Reading an antibody interface with a fly protein, swap by swap

An arginine stands out on a helix of the target, a single domain-containing protein from Muscinae flies, offering both a positive charge and a long flank to pack against. The site also includes a leucine and valine pair, a group of aromatic rings and an acidic loop. The binder is an antibody Fv. Nothing here has been assayed: the structures and all effects on binding are a model's predictions.

Target sequence: MFHKQYIVAILLLALLAPTIKARDFQSYGHKKHPTLDDHCYFKDHNLTIKVNETIFPTNIEDYCYKMFCRRFEDDYVIDVSFCPGATLVCGKRDYSKPFPECCGICE

Starting antibody: VH: QVQLVQSGAEVKKPGSSVKVSCKASGYTFTFGLMHWVRQAPGQGLEWIGVIDPGEGHTAYNQKFKGRATITADKSTSTAYMELSSLRSEDTAVYYCARELILPFGRIYGLDVWGQGTLVTVSS VL: QIQLTQSPSSLSASVGDRVTITCSASSSVRKVYWYQQKPGKAPKAWIYKTSNLASGVPSRFSGSGSGTDYTLTISSLQPEDFATYYCQQYDDGPATFGGGTKVEIK

A model of the two together, with the target as the first chain:
Amino acid sequence: MFHKQYIVAILLLALLAPTIKARDFQSYGHKKHPTLDDHCYFKDHNLTIKVNETIFPTNIEDYCYKMFCRRFEDDYVIDVSFCPGATLVCGKRDYSKPFPECCGICE
Amino acid sequence: QVQLVQSGAEVKKPGSSVKVSCKASGYTFTFGLMHWVRQAPGQGLEWIGVIDPGEGHTAYNQKFKGRATITADKSTSTAYMELSSLRSEDTAVYYCARELILPFGRIYGLDVWGQGTLVTVSS
Amino acid sequence: QIQLTQSPSSLSASVGDRVTITCSASSSVRKVYWYQQKPGKAPKAWIYKTSNLASGVPSRFSGSGSGTDYTLTISSLQPEDFATYYCQQYDDGPATFGGGTKVEIK
């Protein structure tokens, strides 16, 4: 479980920059939904996210992440959080569960 | 451009330890996992373990647990693998290999390899 | 941990032959990776996520499979393809490699 102060710091950085890059967090610009106002669209998995909402997609093979849609100027941005890197090799992924449970546990 | 440069060949006696280094350049060190893989003469590839240099987390092949220690120094972008209680069967070429940490999980595998370090264990 | 068994362990083939190498997992995995290694050299990433060719890999190579059974195929073997090929998985826990398949000149 992420510490609340860490989550707040990430959100504040996202408001100050159109895209942010960190090892377990990435922002993607130019994600306006083609037909729905106030929505982001993630084309790779046909995901639609309302502005200021977070989704926790499940049952997408190889993908365990949390996604947040926001506006920045005239653009639409999706903020993505991923599993800690070490869980890629020591944790057993369970894509039927939402982030962060889908990451698994390193022992 | 992306490069992993390993320390030189070593000759060791049984019972001693060896520490191999792997210096990374051309990418942000903490955005990749560093794997260690060995290959005994005439044999296949054997996975030893991995480190997440950003958080220091490690995972090991059970065969090497208790003898292998993988570490990383962020300030020098260098990973290390130490193998203790050496035996003749530990004679092998030891490789470091990078796996990128990407937003969508595992994409490219071990995409960049070091040149290898020959460790010879003989009495 | 998951065991990967490659078959055959070695084969001899002529330039122009079609070559198929198999990788069988002890339990189901979602994808495998393939590496090419020439003598005295480090392995090179060759095929990622079962069927995707790494940069610079000729189109005569292909990968396929699902579950426990995966293959690497060379449609028309060339002189530069004589090497050892390794499969790898790391869906579940520690990464594991197959034992390798050496492709030699007949």

Antibody residues are marked VH or VL and numbered sequentially along each chain; unmarked residues belong to the target. Each variant is built on the best design so far, the baseline, and compared with it.

What does VH H35D do? This CDR-H1 histidine has no steady contact with the target.

Result: predicted binding is essentially unchanged, and the baseline stays. The aspartate makes no steady contact either, and a new salt bridge between VL K31 and E61 brings no clear benefit.

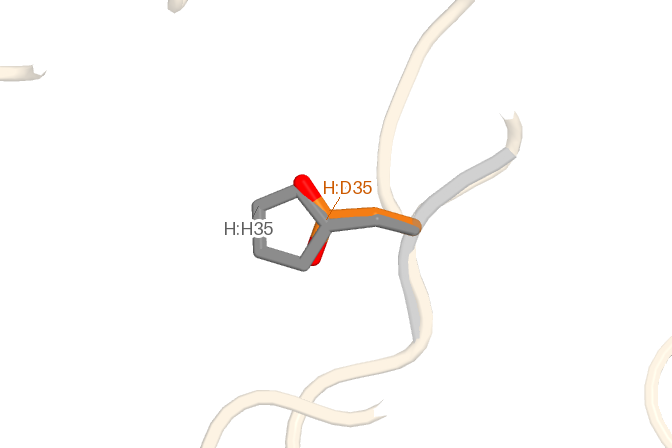
VH H35D, with the old side chain gray and the new one orange; target residues, blue in close-ups, are too distant to be drawn here. These views use one predicted model apiece and draw its polar contacts as dashes; some don't hold up in repeat predictions, and the text doesn't count them.

How does VH T30E fare? The threonine, also in CDR-H1, only grazes the target's helical arginine, R23.

Result: the modelled interface improves, and this becomes the baseline. The glutamate hydrogen bonds to R23 through its backbone, so its charge may not be the reason. Elsewhere, VH F104 reaches V80, and E61 trades its salt bridge with VL R30 for one with VL K31.

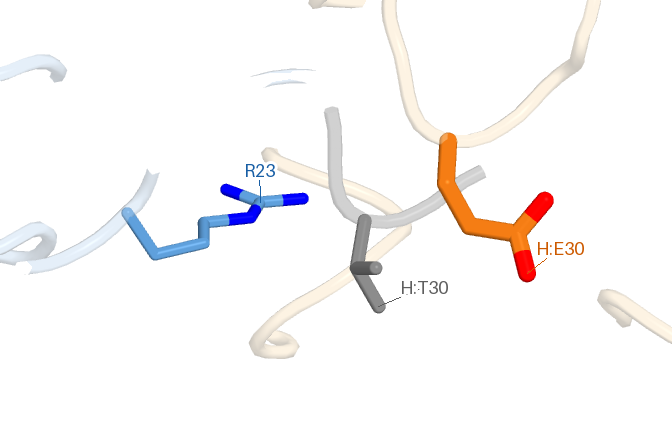
VH T30E beside target R23.

What happens with VH F31N + P103E + F104Y? In this baseline VH F31 has no steady contact. In CDR-H3, VH P103 rests on F82 and bonds to Y65 through its backbone, while VH F104 sits among Y28, F42, Y63, Y65 and V80.

Result: predicted binding is weaker, so the swaps are dropped. The glutamate adds a hydrogen bond to Y28, but the tyrosine keeps only Y63 and Y65 of the old ring's partners. Extra polarity may suit this greasy pocket poorly, though the three effects cannot be separated.

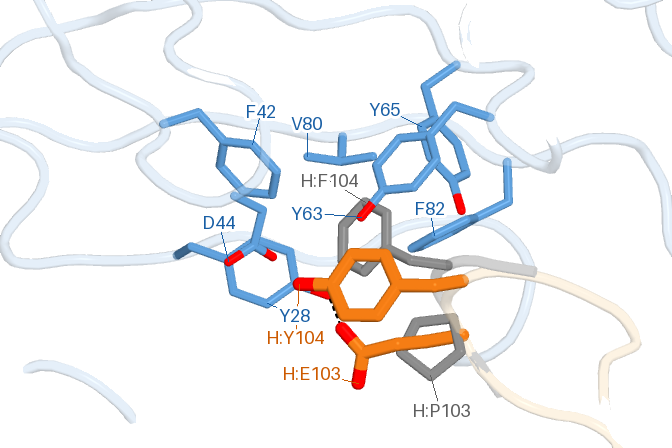
VH F104Y and VH P103E with target Y28, F42, Y63, Y65, V80 and F82.

And VH F104M alone? This puts a flexible hydrophobic chain in place of the ring in that same pocket.

Result: the modelled interface deteriorates sharply. Methionine touches F42 and Y65 and gains a backbone hydrogen bond to Y65, but loses Y28, Y63 and V80. The pocket seems to need the shape of a phenyl ring as well as its hydrophobicity.

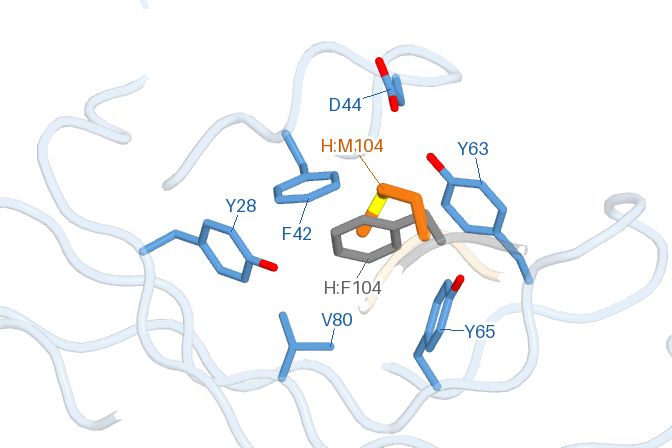
VH F104M among target Y28, F42, Y63, Y65 and V80.

What comes of VL K31Y? This CDR-L1 lysine forms salt bridges with E61 and D62 in the acidic loop.

Result: predicted binding is far weaker. The model cannot place the antibody with confidence, so there are no new contacts to read. Losing a positive charge beside two acids is a plausible cause.

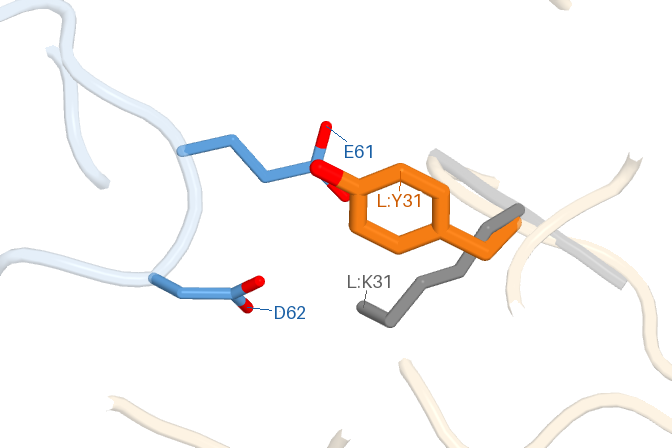
VL K31Y laid onto the baseline's pose, near target E61 and D62.

What about VH D52Y? The CDR-H2 aspartate holds a salt bridge with R23.

Result: predicted binding is stronger, and the swap joins the baseline. Tyrosine hydrogen bonds to R23 and lies against R23, G85 and L88. A polar contact combined with broad packing apparently outweighs the lost charge pair.

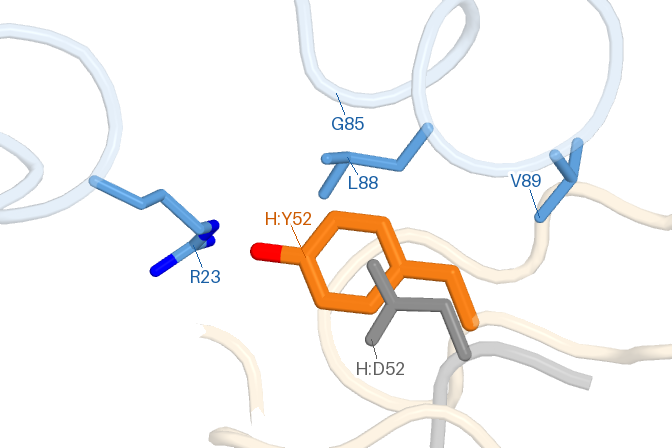
VH D52Y with target R23, G85, L88 and V89.

Where does VH Y52V + VH G105L + VL D92E lead? The tyrosine touches R23, G85 and L88, the CDR-H3 glycine's backbone bonds to Y65, and the CDR-L3 aspartate pairs with K92.

Result: the modelled interface deteriorates greatly. Valine still meets R23 and L88 but gives up G85 and the hydrogen bond. Leucine finds no steady partner, and Y65 loses its bonds to VH positions 103 and 105. Because glutamate preserves the K92 salt bridge, the VH swaps are the likelier causes.

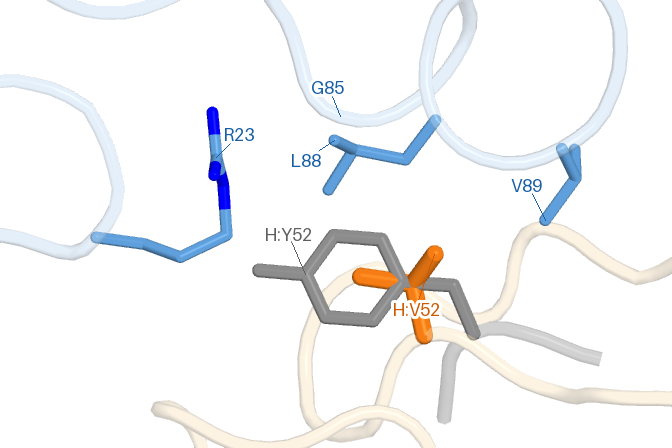
VH Y52V with target R23, G85, L88 and V89.

How does VL K31Y behave now that the baseline carries VH Y52? The lysine still bridges E61 and D62.

Result: predicted binding is weaker, and lysine stays. This time the tyrosine can be placed, hydrogen bonding to both acids, while VH H57 loses its bond to the A86 backbone. Neutral hydrogen bonds seem an incomplete substitute for charge here.

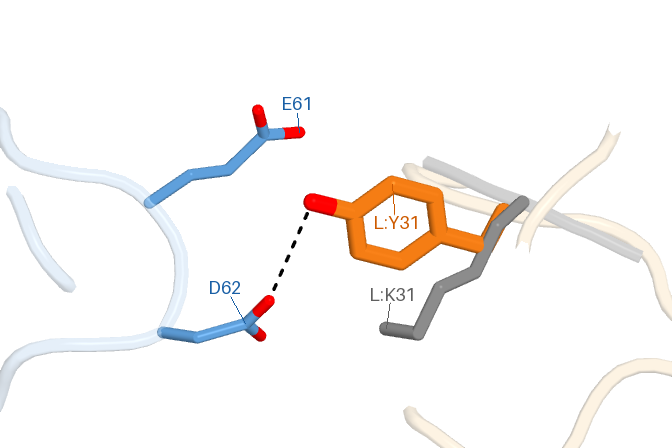
VL K31Y facing target E61 and D62.

What is the effect of VH H57T + P103I + F104I? The CDR-H2 histidine lies against G85 and A86 and bonds to the A86 backbone. The proline contacts Y65 and F82, and the phenylalanine fills the aromatic pocket.

Result: the modelled interface deteriorates badly. Threonine keeps only the packing against A86. VH I103 takes over Y28, F42 and V80, while VH I104 contacts F42, D44 and H45, and the backbone bonds to Y65 disappear. This suggests a reseated loop, though no single swap can be blamed.

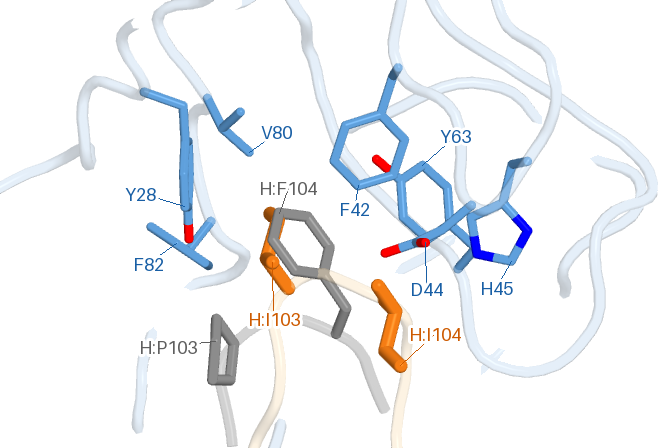
VH F104I and VH P103I near target Y28, F42, D44, H45 and V80.

What follows from VH F104G? This removes the side chain that touches Y28, F42, Y63, Y65 and V80.

Result: predicted binding is much weaker. Glycine merely brushes D62 and Y65, and the hydrogen bonds from VH G105 to Y65 and VH R106 to L88 also go. The ring probably both fills the pocket and steadies its loop.

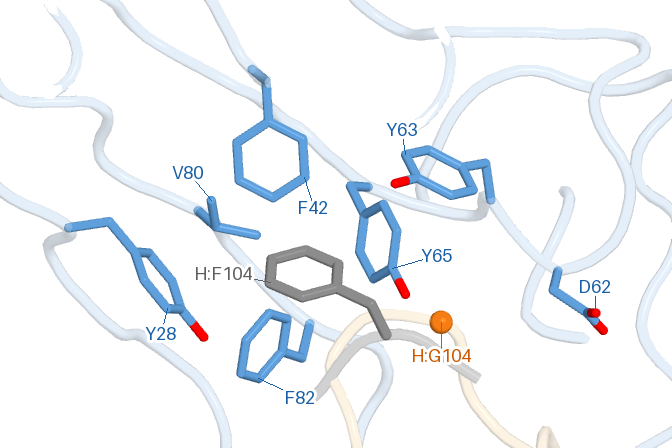
VH F104G with target Y28, F42, D62, Y63, Y65 and V80.

How does VH L33F + VH T58I + VL R30K compare? The CDR-H1 leucine rests against L88, and the CDR-H2 threonine hardly reaches V89. The CDR-L1 arginine touches Y95 and, in this baseline, forms a salt bridge with E61.

Result: predicted binding is far weaker, with no reliable bound arrangement. Phenylalanine might crowd L88, but there are no contacts to show which swap matters.

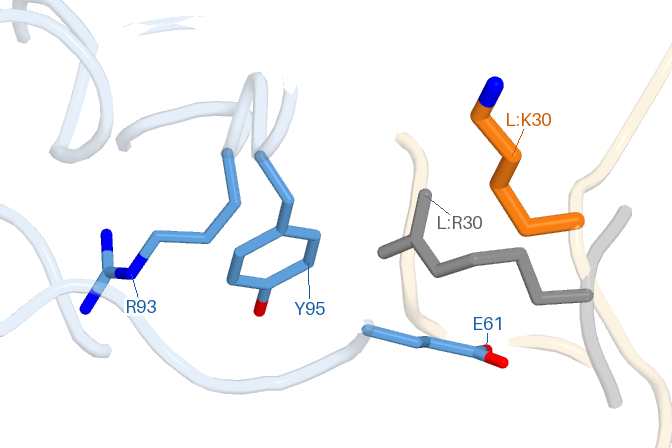
VL R30K near target E61, R93 and Y95.

What does VH L33E do by itself? An acid replaces the leucine beside the target's helical L88.

Result: again predicted binding is much weaker, and the antibody's placement is uncertain. Burying a charge against a hydrophobic side chain is likely to be costly.

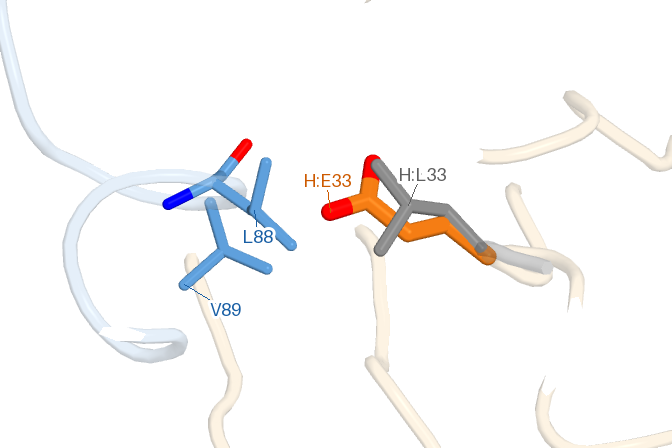
VH L33E laid onto the baseline's pose, beside target L88 and V89.

And VH L33Q? Here the partner of L88 becomes polar but uncharged.

Result: the modelled interface deteriorates steeply, even though glutamine touches L88 and V89 and bonds to the L88 backbone. Those contacts do not explain the loss. Taken with the glutamate variant, it suggests that polar groups are poorly tolerated here.

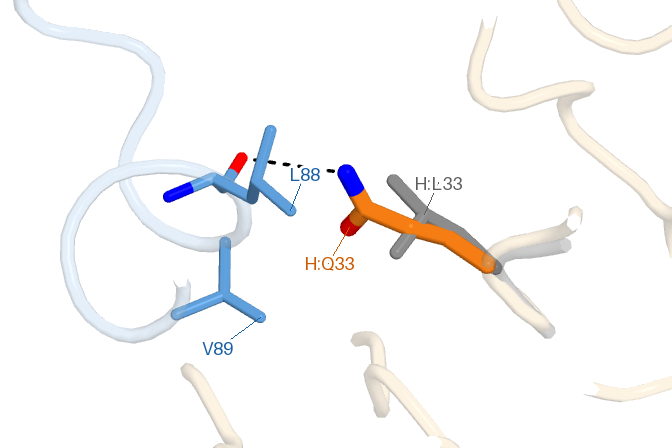
VH L33Q beside target L88 and V89.

What happens with VH R106A + VH Y108R + VL Y90W? The CDR-H3 arginine hydrogen bonds to the L88 backbone, while neither tyrosine, in CDR-H3 or CDR-L3, has a steady contact.

Result: the modelled interface improves, and all three swaps enter the baseline. VH R108 takes over the bond to L88, the alanine touches D62, and the tryptophan settles against V89. VH F104 adds M67, while VH P103 loses F82. Keeping the hydrogen bond while adding packing may explain the gain, but the credit belongs to the set.

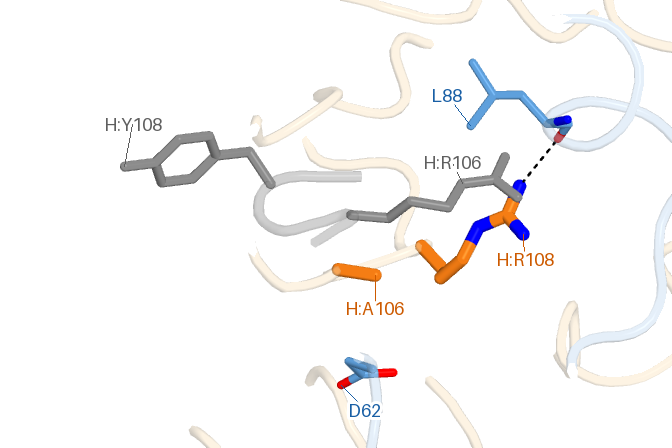
VH R106A and VH Y108R with target D62 and L88.

How does VH H57K fare? The histidine still lies along G85 and A86, bonded to the A86 backbone.

Result: predicted binding is weaker, so histidine stays. Lysine touches A86 and V89 but loses G85 and the hydrogen bond, as threonine does. That loss seems to outweigh the relief of a close approach between two acids, VH E55 and target D24.

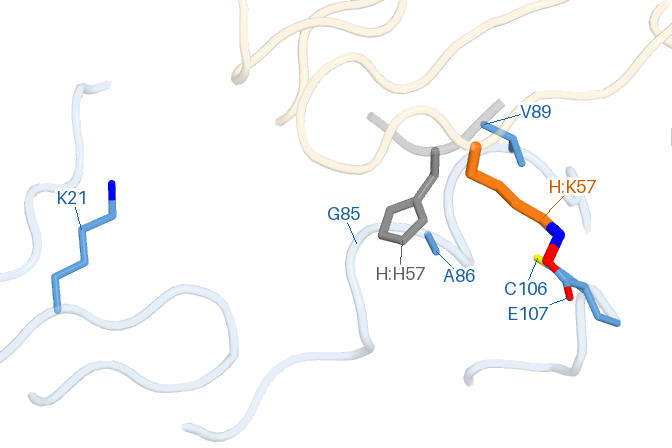
VH H57K with target K21, G85, A86 and V89.

The best design overall carries VH T30E + VH D52Y + VH R106A + VH Y108R + VL Y90W. Its interface is modelled with confidence, and its predicted binding is far stronger than the starting antibody's.

Final antibody: VH: QVQLVQSGAEVKKPGSSVKVSCKASGYTFEFGLMHWVRQAPGQGLEWIGVIYPGEGHTAYNQKFKGRATITADKSTSTAYMELSSLRSEDTAVYYCARELILPFGAIRGLDVWGQGTLVTVSS VL: QIQLTQSPSSLSASVGDRVTITCSASSSVRKVYWYQQKPGKAPKAWIYKTSNLASGVPSRFSGSGSGTDYTLTISSLQPEDFATYYCQQWDDGPATFGGGTKVEIK

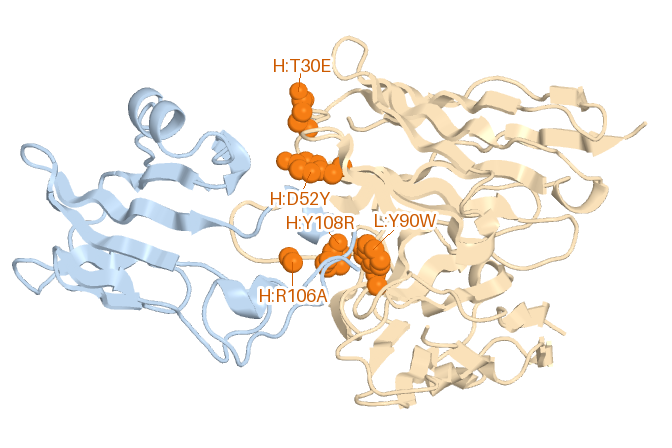
The final complex, with the target pale blue, the antibody pale orange and side chains that differ from the start as orange spheres.

For this target, the predictions favor phenylalanine at VH 104, in the pocket formed by Y28, F42, Y63, Y65, M67, V80 and F82, flanked by a proline and a glycine whose backbones bond to Y65. Along the helical surface they favor leucine at VH 33 against L88, tyrosine at VH 52 spanning R23, G85 and L88, and histidine at VH 57 on the A86 backbone. Alanine at VH 106, arginine at VH 108 and tryptophan at VL 90 are favored as a group. Glutamate at VH 30 is favored too, although it has no steady contact in the final model.

Opposite charges complete the modelled interface: VL K31 meets E61 and D62, VL K49 meets D62, VL D92 meets K92, and VH E55 meets K21. The predictions argue against removing the ring at VH 104, putting a polar side chain at VH 33, placing lysine at VH 57, or giving up the positive charge at VL 31.